Replacements in a minibinder against a Planctomycetia protein

The target was the carboxypeptidase regulatory-like domain-containing protein from Planctomycetia.

Target sequence: MSIPRQLYAAATTLTLAALFSPLGCSSHPAVAPVSGKVTLDGEPLRFGSVMFQAVSGGQPATGTIQQDGTFSLSTFSSDDGAIVGQHRVRVVCYNSQDPSRPEASGPAGDSLGQLLIPEKYTSLGASGLTADVPADGLSGHQIALESGKAGRR

Starting binder: DNNENEDILVSFLFQPIPVTAEYKGGKHFVKILGQKFEVRLSYSTLARFAELYPRFLKLELSEEEEKDFLKVNDYIFFILTRLDRRIKAQ

Backbone model:
């Protein structure tokens, strides 16, 4: 479990904690722990990814959505959270991210498969999702997505 | 510009993880942390991703560039999910 989280964090521009050992001096902005939950139409989103990018720029924080809808963020090391301050937020949930799918091959072509949430949520600029990360951390952050397919008469 | 039958290799850092893309035998591959994945991302798409990466960190991308960047970023992140499963299977 720990290796996958470190790899996910590193794949999205994160630095491993061991790379910032005290001998090398820290050069990144202050971070604080971030955890929360994602729902779609009130139900936990069972897989996918969350990204926070500070409005000041820098490495984004990324987390994998667990089957209960929860996530925790990594920026520079596993579960270190996100840069303190204001963030734009995006969420992705492609059917290719479903852990129950066969692992015969990776994503095919230019396609991640079918997007299972409204496309606007995949954009940092258009999602309408934001977060303020305080210096002492942000726990229980709720991301409530709406499909727009519910109950229209 | 690229010959269909030539092997093409490009390498860049997906900070800090090295990523190598190649075109071989009519197929595209991405190699991350010693694991190879067949993908359908062209060499030029991956080269553009590497060029956009430092500009993304500096908030210098247009909306169109950011959309292109994030699509490839998601693809690589998904590959890393598969890598975790392969490591656990060893």
């Amino acid at each position: 479990m720990s290796i996958p989280r470190q790899l996910y964090a590193a794949a999205t521009t994160l630095t491993l904690a061991a790379l910032f050992s005290p001998l090398g001096c820290s050069s990144h902005p202050a971070v604080a722990p971030v955890s929360g939950k994602v729902t779609l139409d009130g139900e936990p989103l069972r897989f996918g990814s969350v990204m926070f990018q500070a409005v000041s720029g820098g490495q984004p924080a990324t987390g994998t959505i667990q089957q209960d809808g929860t996530f925790s963020l990594s920026t520079f090391s596993s579960d270190d959270g996100a840069i303190v301050g204001q963030h734009r937020v995006r969420v992705v949930c492609y059917n290719s991210q479903d852990p129950s799918r066969p692992e015969a091959s990776g994503p095919a072509g230019d396609s991640l498969g079918q997007l299972l949430i409204p496309e606007k949520y995949t954009s940092l600029g258009a999602s309408g999702l934001t977060a303020d990360v305080p210096a002492d951390g942000l726990s229980g952050h709720q991301i409530a997505l709406e499909s727009g397919k519910a109950g229209r008469r | 510009d690229n010959n269909e039958n030539e092997d093409i290799l490009v390498s860049f850092l997906f900070q800090p993880i090295p990523v190598t893309a190649e075109y071989k035998g009519g197929k595209h591959f991405v190699k991350i942390l010693g694991q190879k994945f067949e993908v359908r991302l062209s060499y030029s798409t991956l080269a553009r991703f590497a060029e956009l990466y430092p500009r993304f960190l500096k908030l210098e991308l247009s909306e169109e560039e950011e959309k292109d960047f994030l699509k490839v970023n998601d693809y690589i992140f998904f590959i890393l999910t598969r890598l975790d499963r392969r490591i656990k299977a060893q």

All structures and binding effects here were predicted rather than measured, so they could be mistaken.

1. The binder bearing p.Phe14Met and p.Arg40Ala was predicted to engage the target about as tightly as the starting binder, which remained the parent sequence (the best design so far). Phe14, in the binder's first strand, had no stable partner, and methionine only grazed target Gln59 and Phe76. Shortening loop residue 40 exchanged packing on target Ala108 for a faint touch on Pro107, so the long arginine appeared dispensable.

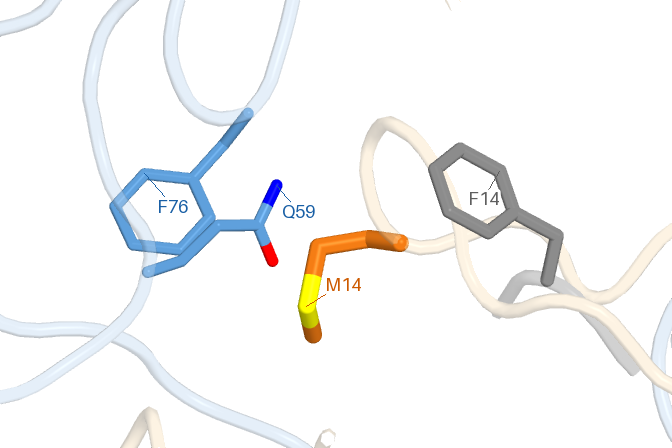
The p.Phe14Met site is shown beside target Gln59 and Phe76, with the old binder overlaid on the new pose, the old side chain gray, the new one orange and target residues blue. Each close-up shows one of several predicted models, with close polar atoms joined by dashes; only those that persist from model to model count as bonds in the text.

2. The p.Leu59Ile replacement spared predicted affinity for the target and was not kept. Leucine in this binder loop lay against target Ser56 and Gly57, while isoleucine lay against Gln53 and Gly57 in a shifted pose. The two side chains have the same size and similar hydrophobicity, which probably made this an even trade.

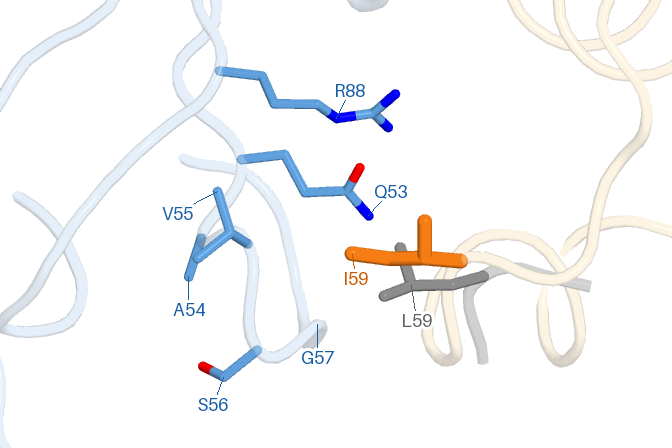
The p.Leu59Ile site is shown with target Gln53 through Gly57 and Arg88.

3. Combining p.Asn73Thr and p.Phe77Leu left the modelled complex about as stable as before, so the parent sequence stayed. Both positions lay in the binder's second helix. Residue 73 only brushed target Met51 in either form. Phe77 had rested on target Ser49 and Thr62, whereas leucine made no lasting contact, suggesting that the ring gained little from those small polar side chains.

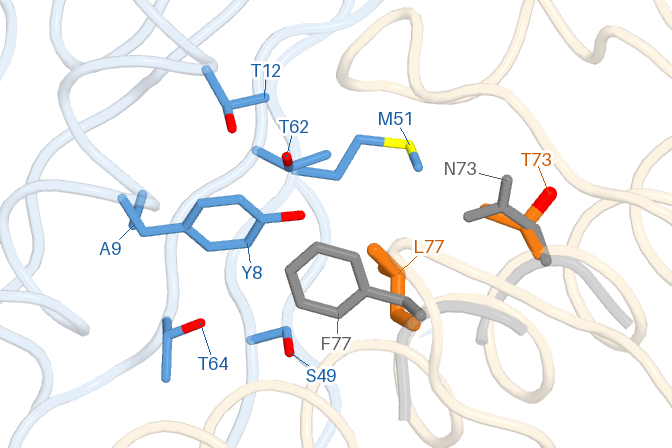
The p.Phe77Leu and p.Asn73Thr sites are shown with target residues including Ser49, Met51, Thr62 and Thr64.

4. The design bearing p.Phe14Trp and p.Arg85Leu was expected to bind about as tightly as the parent sequence and was set aside. The larger indole at binder position 14 reached target Phe76 and Ser77, and leucine in the second helix preserved arginine's packing on target Pro99. Binder Leu41 and Phe78 also picked up target Asp110 and Gly106, respectively, yet the added packing brought no clear benefit.

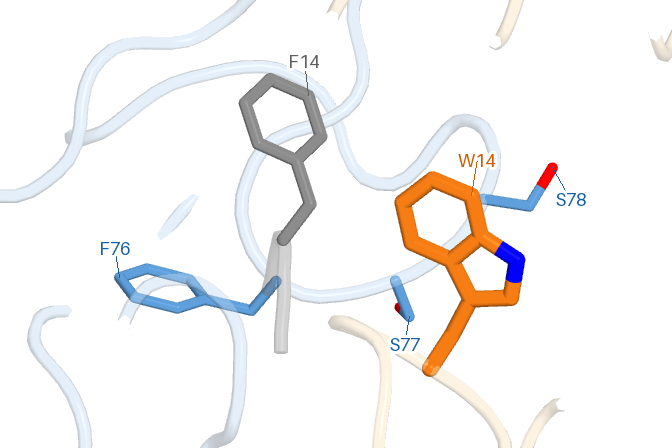
The p.Phe14Trp site is shown near target Phe76, Ser77 and Ser78, with the old binder overlaid on the new pose.

5. The p.Phe14Tyr and p.Val39Lys replacements made little difference to computed affinity, and neither was retained. Neither the strand position nor the loop position held a steady contact with the target before or after, so the new hydroxyl and positive charge presumably had nothing there to pair with.

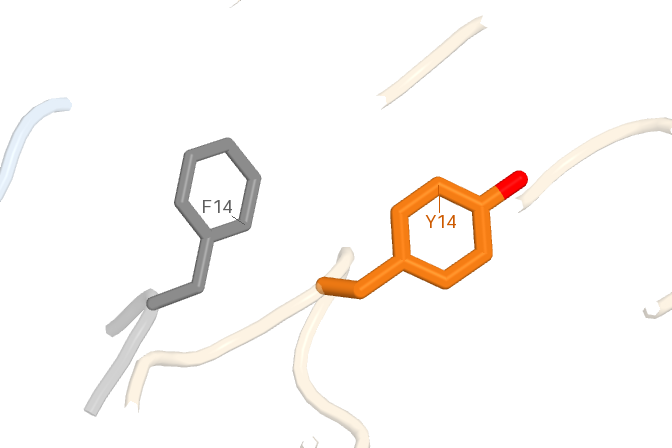
The p.Phe14Tyr site is shown with the old binder overlaid on the new pose and no target residue near enough to draw.

6. Together, p.Pro16Phe and p.Asp74Leu severely destabilized the predicted complex and were discarded. In the parent sequence, loop residue Pro16 sat against target Ala10 and Leu19, while Asp74 in the second helix formed a salt bridge with target Arg90 and touched Leu112. The variant could not be placed reliably on the target, so its contacts were unknown. Depriving Arg90 of its acidic partner was a plausible cause, but a bulky ring in place of proline could also have disturbed the loop.

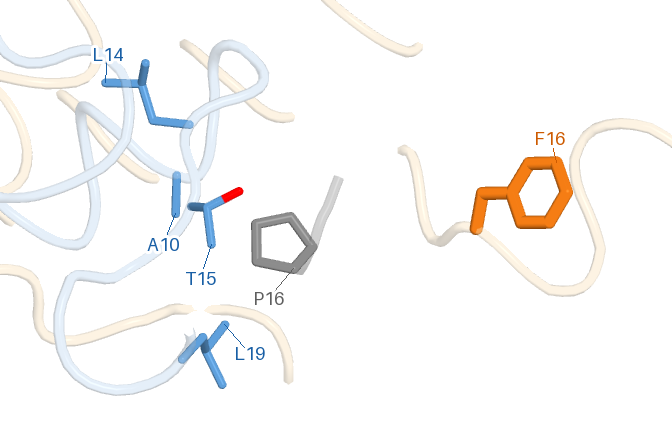
The p.Pro16Phe variant is overlaid on the earlier design's pose, with target Ala10, Leu14, Thr15 and Leu19.

7. The binder carrying p.Ile17Thr and p.Leu80Val was modelled as holding the target about as tightly as the parent sequence, which stayed in place. Position 17 in the second strand and position 80 in the second helix had no persistent target contacts in either design. The pose moved, and packing gained and lost elsewhere apparently balanced out.

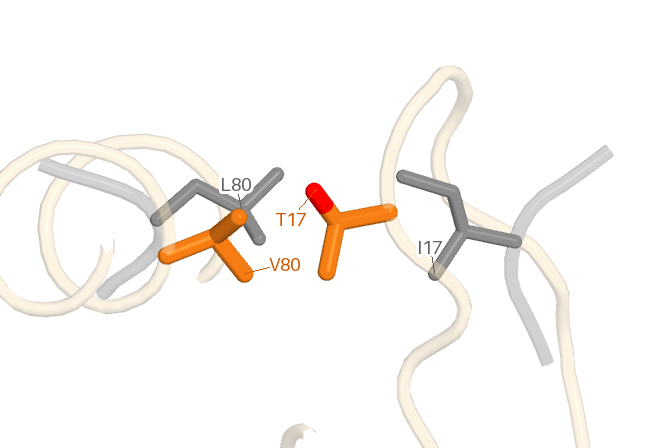
The p.Ile17Thr and p.Leu80Val sites are shown with the old binder overlaid on the new pose and no target residue within drawing range.

8. The p.Leu33Met and p.Leu70Ala replacements roughly preserved predicted affinity and were not carried forward. Binder loop residue 33 lost only a glancing contact with target Leu7. Leu70, in the second helix, had packed against target Met51, Arg90 and Leu124, while alanine scarcely reached Arg90. Removing so much hydrophobic packing would ordinarily carry a cost, and the contacts did not explain the tolerance.

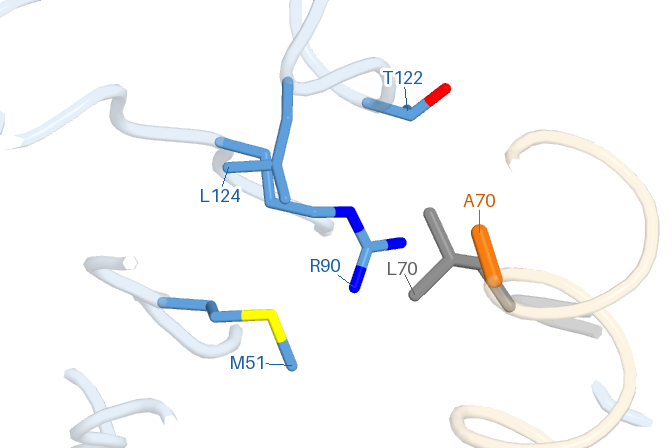
The p.Leu70Ala site is shown with target Met51, Arg90, Thr122 and Leu124.

9. Pairing p.Pro16Gly with p.Thr81Gln stabilized the modelled complex, and this design became the parent sequence. Glycine gave up the loop's packing on target Ala10 and Leu19. In the second helix, where Thr81 had lacked a regular partner, the longer glutamine hydrogen-bonded to target Ser49, Thr64 and Gln97. An amide suits such a polar patch, but a more flexible loop might equally have helped the binder settle into its new pose. Proline itself was evidently not required, so design 6 more likely suffered from the added phenylalanine or the replacement of Asp74.

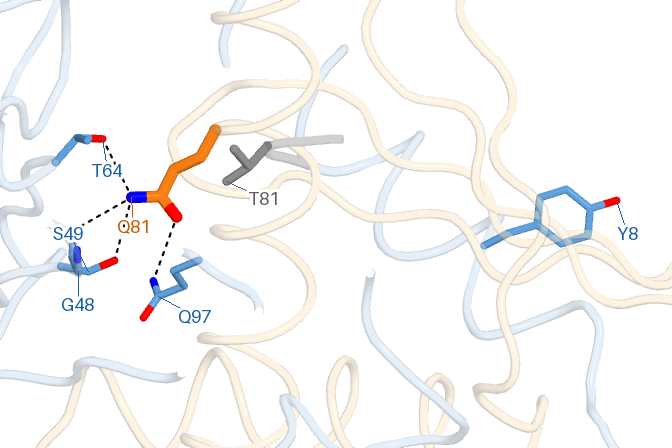
The p.Thr81Gln site is shown with target Tyr8, Gly48, Ser49, Thr64 and Gln97.

10. The binder bearing p.Asn3Met and p.Tyr75Gln was predicted to engage the target about as tightly as the new parent sequence and was not adopted. Residue 3, near the binder's N terminus, had no steady target contact either way. Tyr75 in the second helix had packed on target Gly109 and hydrogen-bonded to its backbone, whereas glutamine leaned on Leu112. The salt bridge between binder Glu66 and target Arg88 also disappeared, without an evident net penalty.

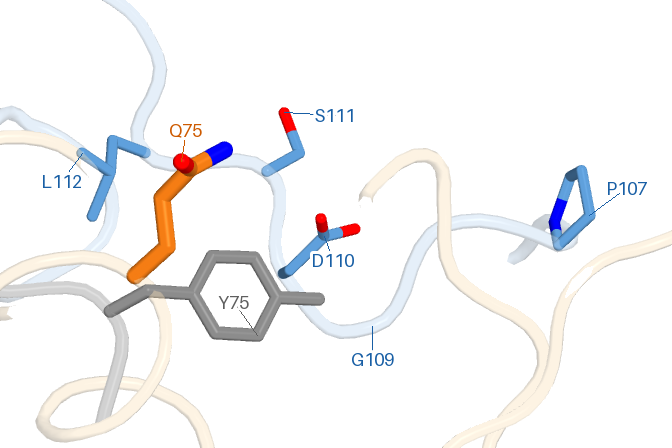
The p.Tyr75Gln site is shown with target Pro107 and Gly109 through Leu112.

11. The p.Phe56Leu and p.Gln81Gly replacements compromised predicted affinity and were dropped. Phe56, in the binder's first helix, had spanned target Gln53, Pro60 and Leu124. Leucine retained only Gln53, through packing and a hydrogen bond from its own backbone. Glycine at position 81 lost all of glutamine's hydrogen bonds and may have loosened the helix as well. Either replacement could have accounted for the decline.

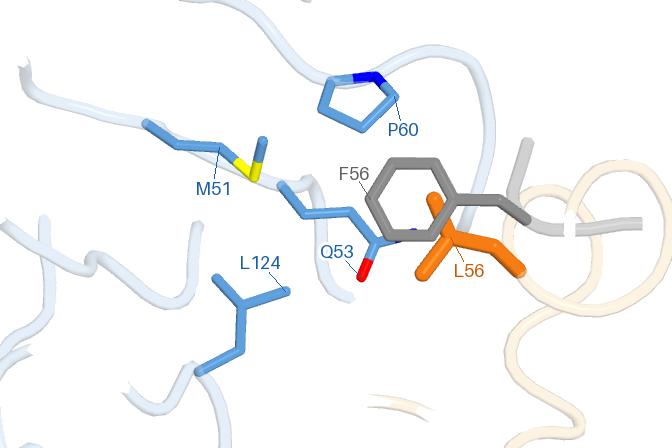
The p.Phe56Leu site is shown with target Met51, Gln53, Pro60 and Leu124.

12. The computed outcome of p.Glu66Pro was a less stable complex, so the parent sequence stood. Glu66 in the binder's second helix had formed a salt bridge with target Arg88 and rested on Leu124. Proline did neither, and binder Leu70 came away from target Met51. Since design 10 had tolerated losing the same salt bridge, the lost packing or proline's distortion of the helix probably contributed.

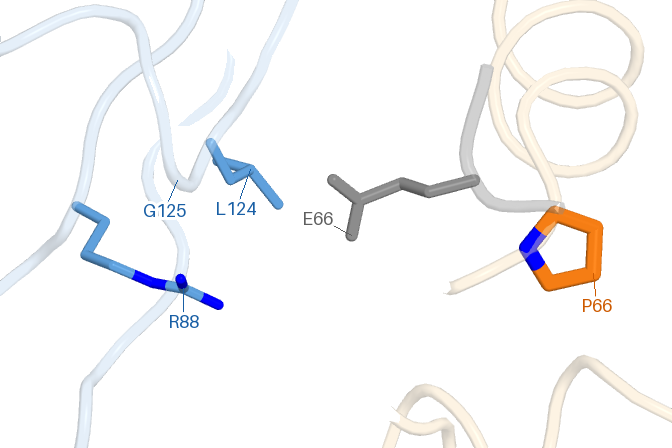
The p.Glu66Pro site is shown with target Arg88, Leu124 and Gly125.

13. The design bearing p.Leu57Asn and p.Phe78Ile was predicted to bind more tightly than the parent sequence and took its place. Residue 57 in the first helix kept its packing and main-chain hydrogen bond with target Gly58, a bond that needs no particular side chain. In the second helix, Phe78 had contacted target Ser96, Gln97 and Leu112, while isoleucine kept only Gln97, and binder Asp74 now reached Leu112. The smaller side chain may have let the helix seat better, although neither replacement was tested alone.

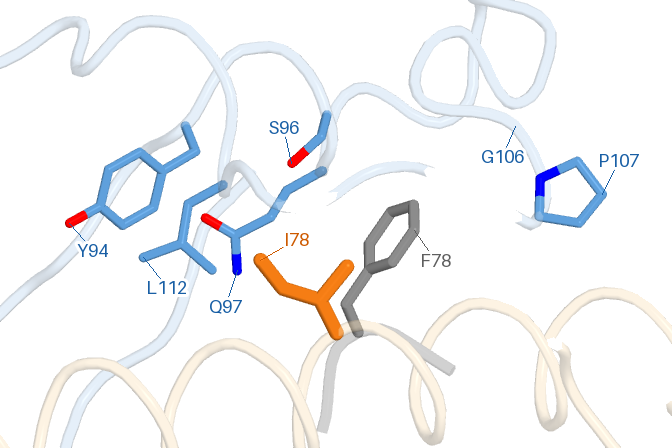
The p.Phe78Ile site is shown with target residues including Tyr94, Ser96, Gln97 and Leu112.

14. The p.Tyr53Glu replacement spared modelled affinity and was not kept. Tyrosine in the binder's first helix had only skimmed target Gln59 and Pro60, and glutamate found no stable partner. A position at the edge of the interface could plausibly absorb even this large change in chemistry.

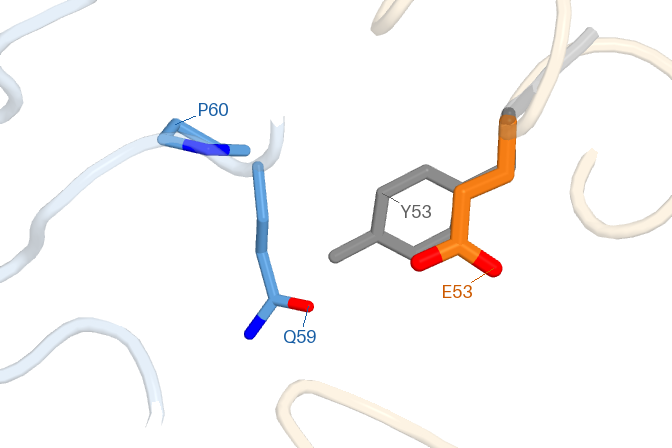
The p.Tyr53Glu site is shown with target Gln59 and Pro60.

15. On its own, p.Tyr75Lys stabilized the predicted complex and was carried into the parent sequence. Lysine gave up tyrosine's hydrogen bond to the backbone of target Gly109 but still lay against Asp110 and Leu112. Its positive charge may have suited the nearby aspartate, although no salt bridge was seen, and that would fit the lack of gain with neutral glutamine in design 10. The shifted pose also brought binder Leu13 onto target Gln59 and Phe76 while some other contacts lapsed, so part of the benefit may have been indirect.

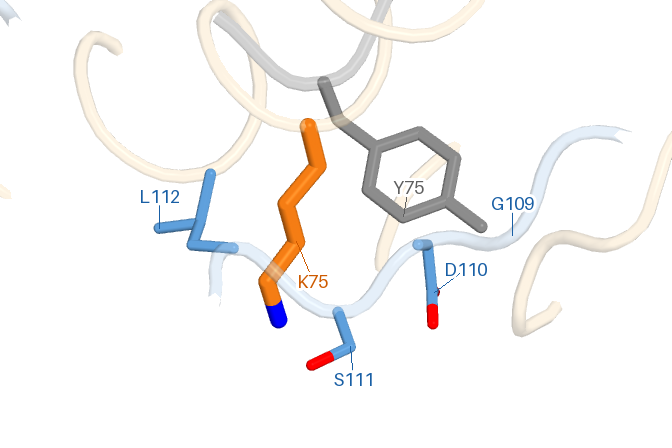
The p.Tyr75Lys site is shown with target Gly109, Asp110, Ser111 and Leu112.

16. The binder carrying p.Thr45Val and p.Arg82Lys was expected to engage the target less tightly than the parent sequence and was rejected. Valine in the first helix lacked the hydroxyl with which Thr45 had hydrogen-bonded to target Asp110. Arg82 in the second helix had bonded to the backbone of target Ser96 and packed on Ala104, whereas lysine turned to Glu103 and the Gly109 backbone. Binder Leu13 also lost its packing. The new contacts apparently failed to compensate, but the cost could not be assigned to one replacement.

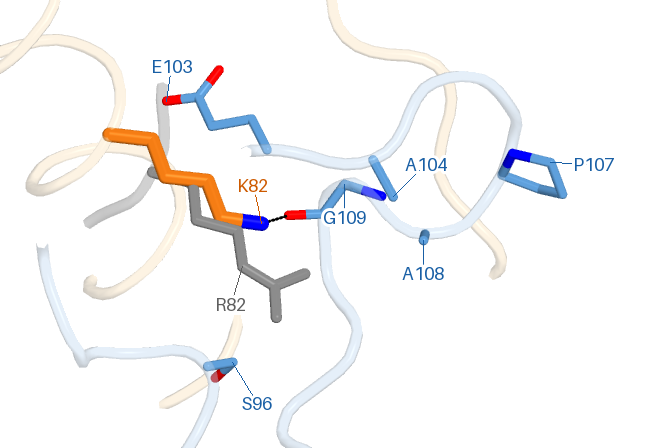
The p.Arg82Lys site is shown with target residues including Ser96, Glu103, Ala104 and Gly109.

17. The p.Gln81Ser replacement left computed affinity about the same, and the parent sequence kept glutamine. That side chain had hydrogen-bonded to target Ser49, Thr64, Gln97 and the Gly48 backbone, while serine hardly reached Thr64. The network therefore seemed to add little net stability, perhaps because these groups bond as readily to water. This pointed toward position 16 in design 9 and position 56 in design 11, without settling either, since threonine, serine and glycine behave differently in a helix.

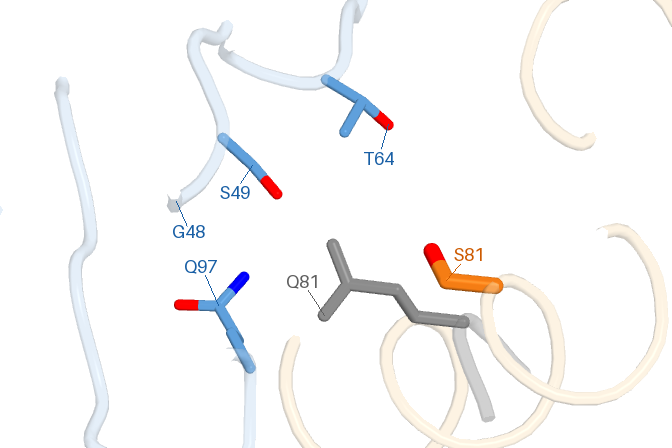
The p.Gln81Ser site is shown with target Gly48, Ser49, Thr64 and Gln97.

18. Introducing p.Leu13Gln and p.Leu59Arg left the predicted stability of the complex essentially unchanged, and neither was retained. Glutamine in the binder's first strand kept leucine's contact with target Phe76 but lost Gln59. In the loop, arginine kept target Gly57, gave up Ser56 and hydrogen-bonded to the Val55 backbone. It also lay against target Arg88, where repulsion between like charges may have offset the new bond.

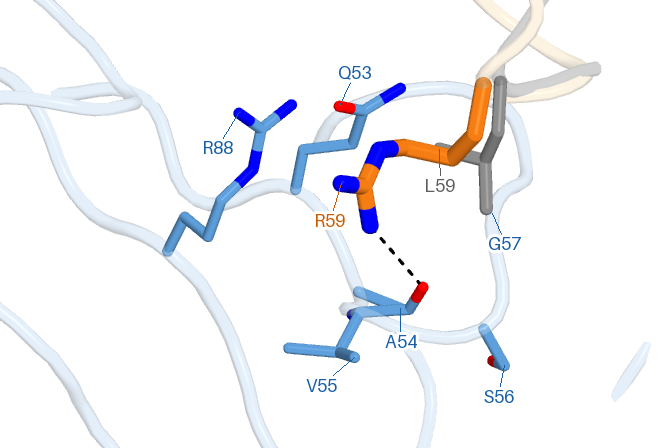
The p.Leu59Arg site is shown with target Gln53 through Gly57 and Arg88.

The best overall was design 15, which carried p.Pro16Gly, p.Leu57Asn, p.Tyr75Lys, p.Phe78Ile and p.Thr81Gln. It was predicted to bind far better than the starting binder, with a confidently modelled interface.

Final binder: DNNENEDILVSFLFQGIPVTAEYKGGKHFVKILGQKFEVRLSYSTLARFAELYPRFNKLELSEEEEKDFLKVNDKIFIILQRLDRRIKAQ

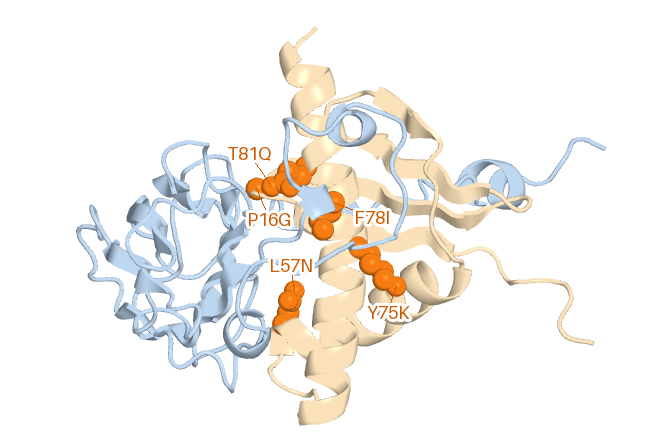
The whole final complex is shown with the target pale blue, the binder pale orange and the side chains that differ from the start as orange spheres.

The predictions favored a binder whose second helix complemented the target's charges, with Glu66 facing target Arg88, Asp74 facing target Arg90 and Lys75 beside target Asp110. That lysine was the only improvement isolated by a single replacement. On evidence from paired changes, they also favored an aromatic ring at binder position 56 against target Met51, Gln53, Pro60 and Leu124, a hydroxyl at 45 for target Asp110, and arginine at 82 for the backbone of target Ser96. Glycine at binder position 16, asparagine at 57 and the smaller hydrophobic isoleucine at 78 each accompanied a predicted gain, while position 81 accepted either glutamine or serine.

Binder positions 14 and 59 tolerated varied side chains, and extra contacts there brought no computed advantage. The changes the predictions disfavored were proline at helical position 66, leucine at 56 together with glycine at 81, valine at 45 together with lysine at 82 and, most strongly, a bulky ring at 16 combined with a hydrophobic residue in place of Asp74.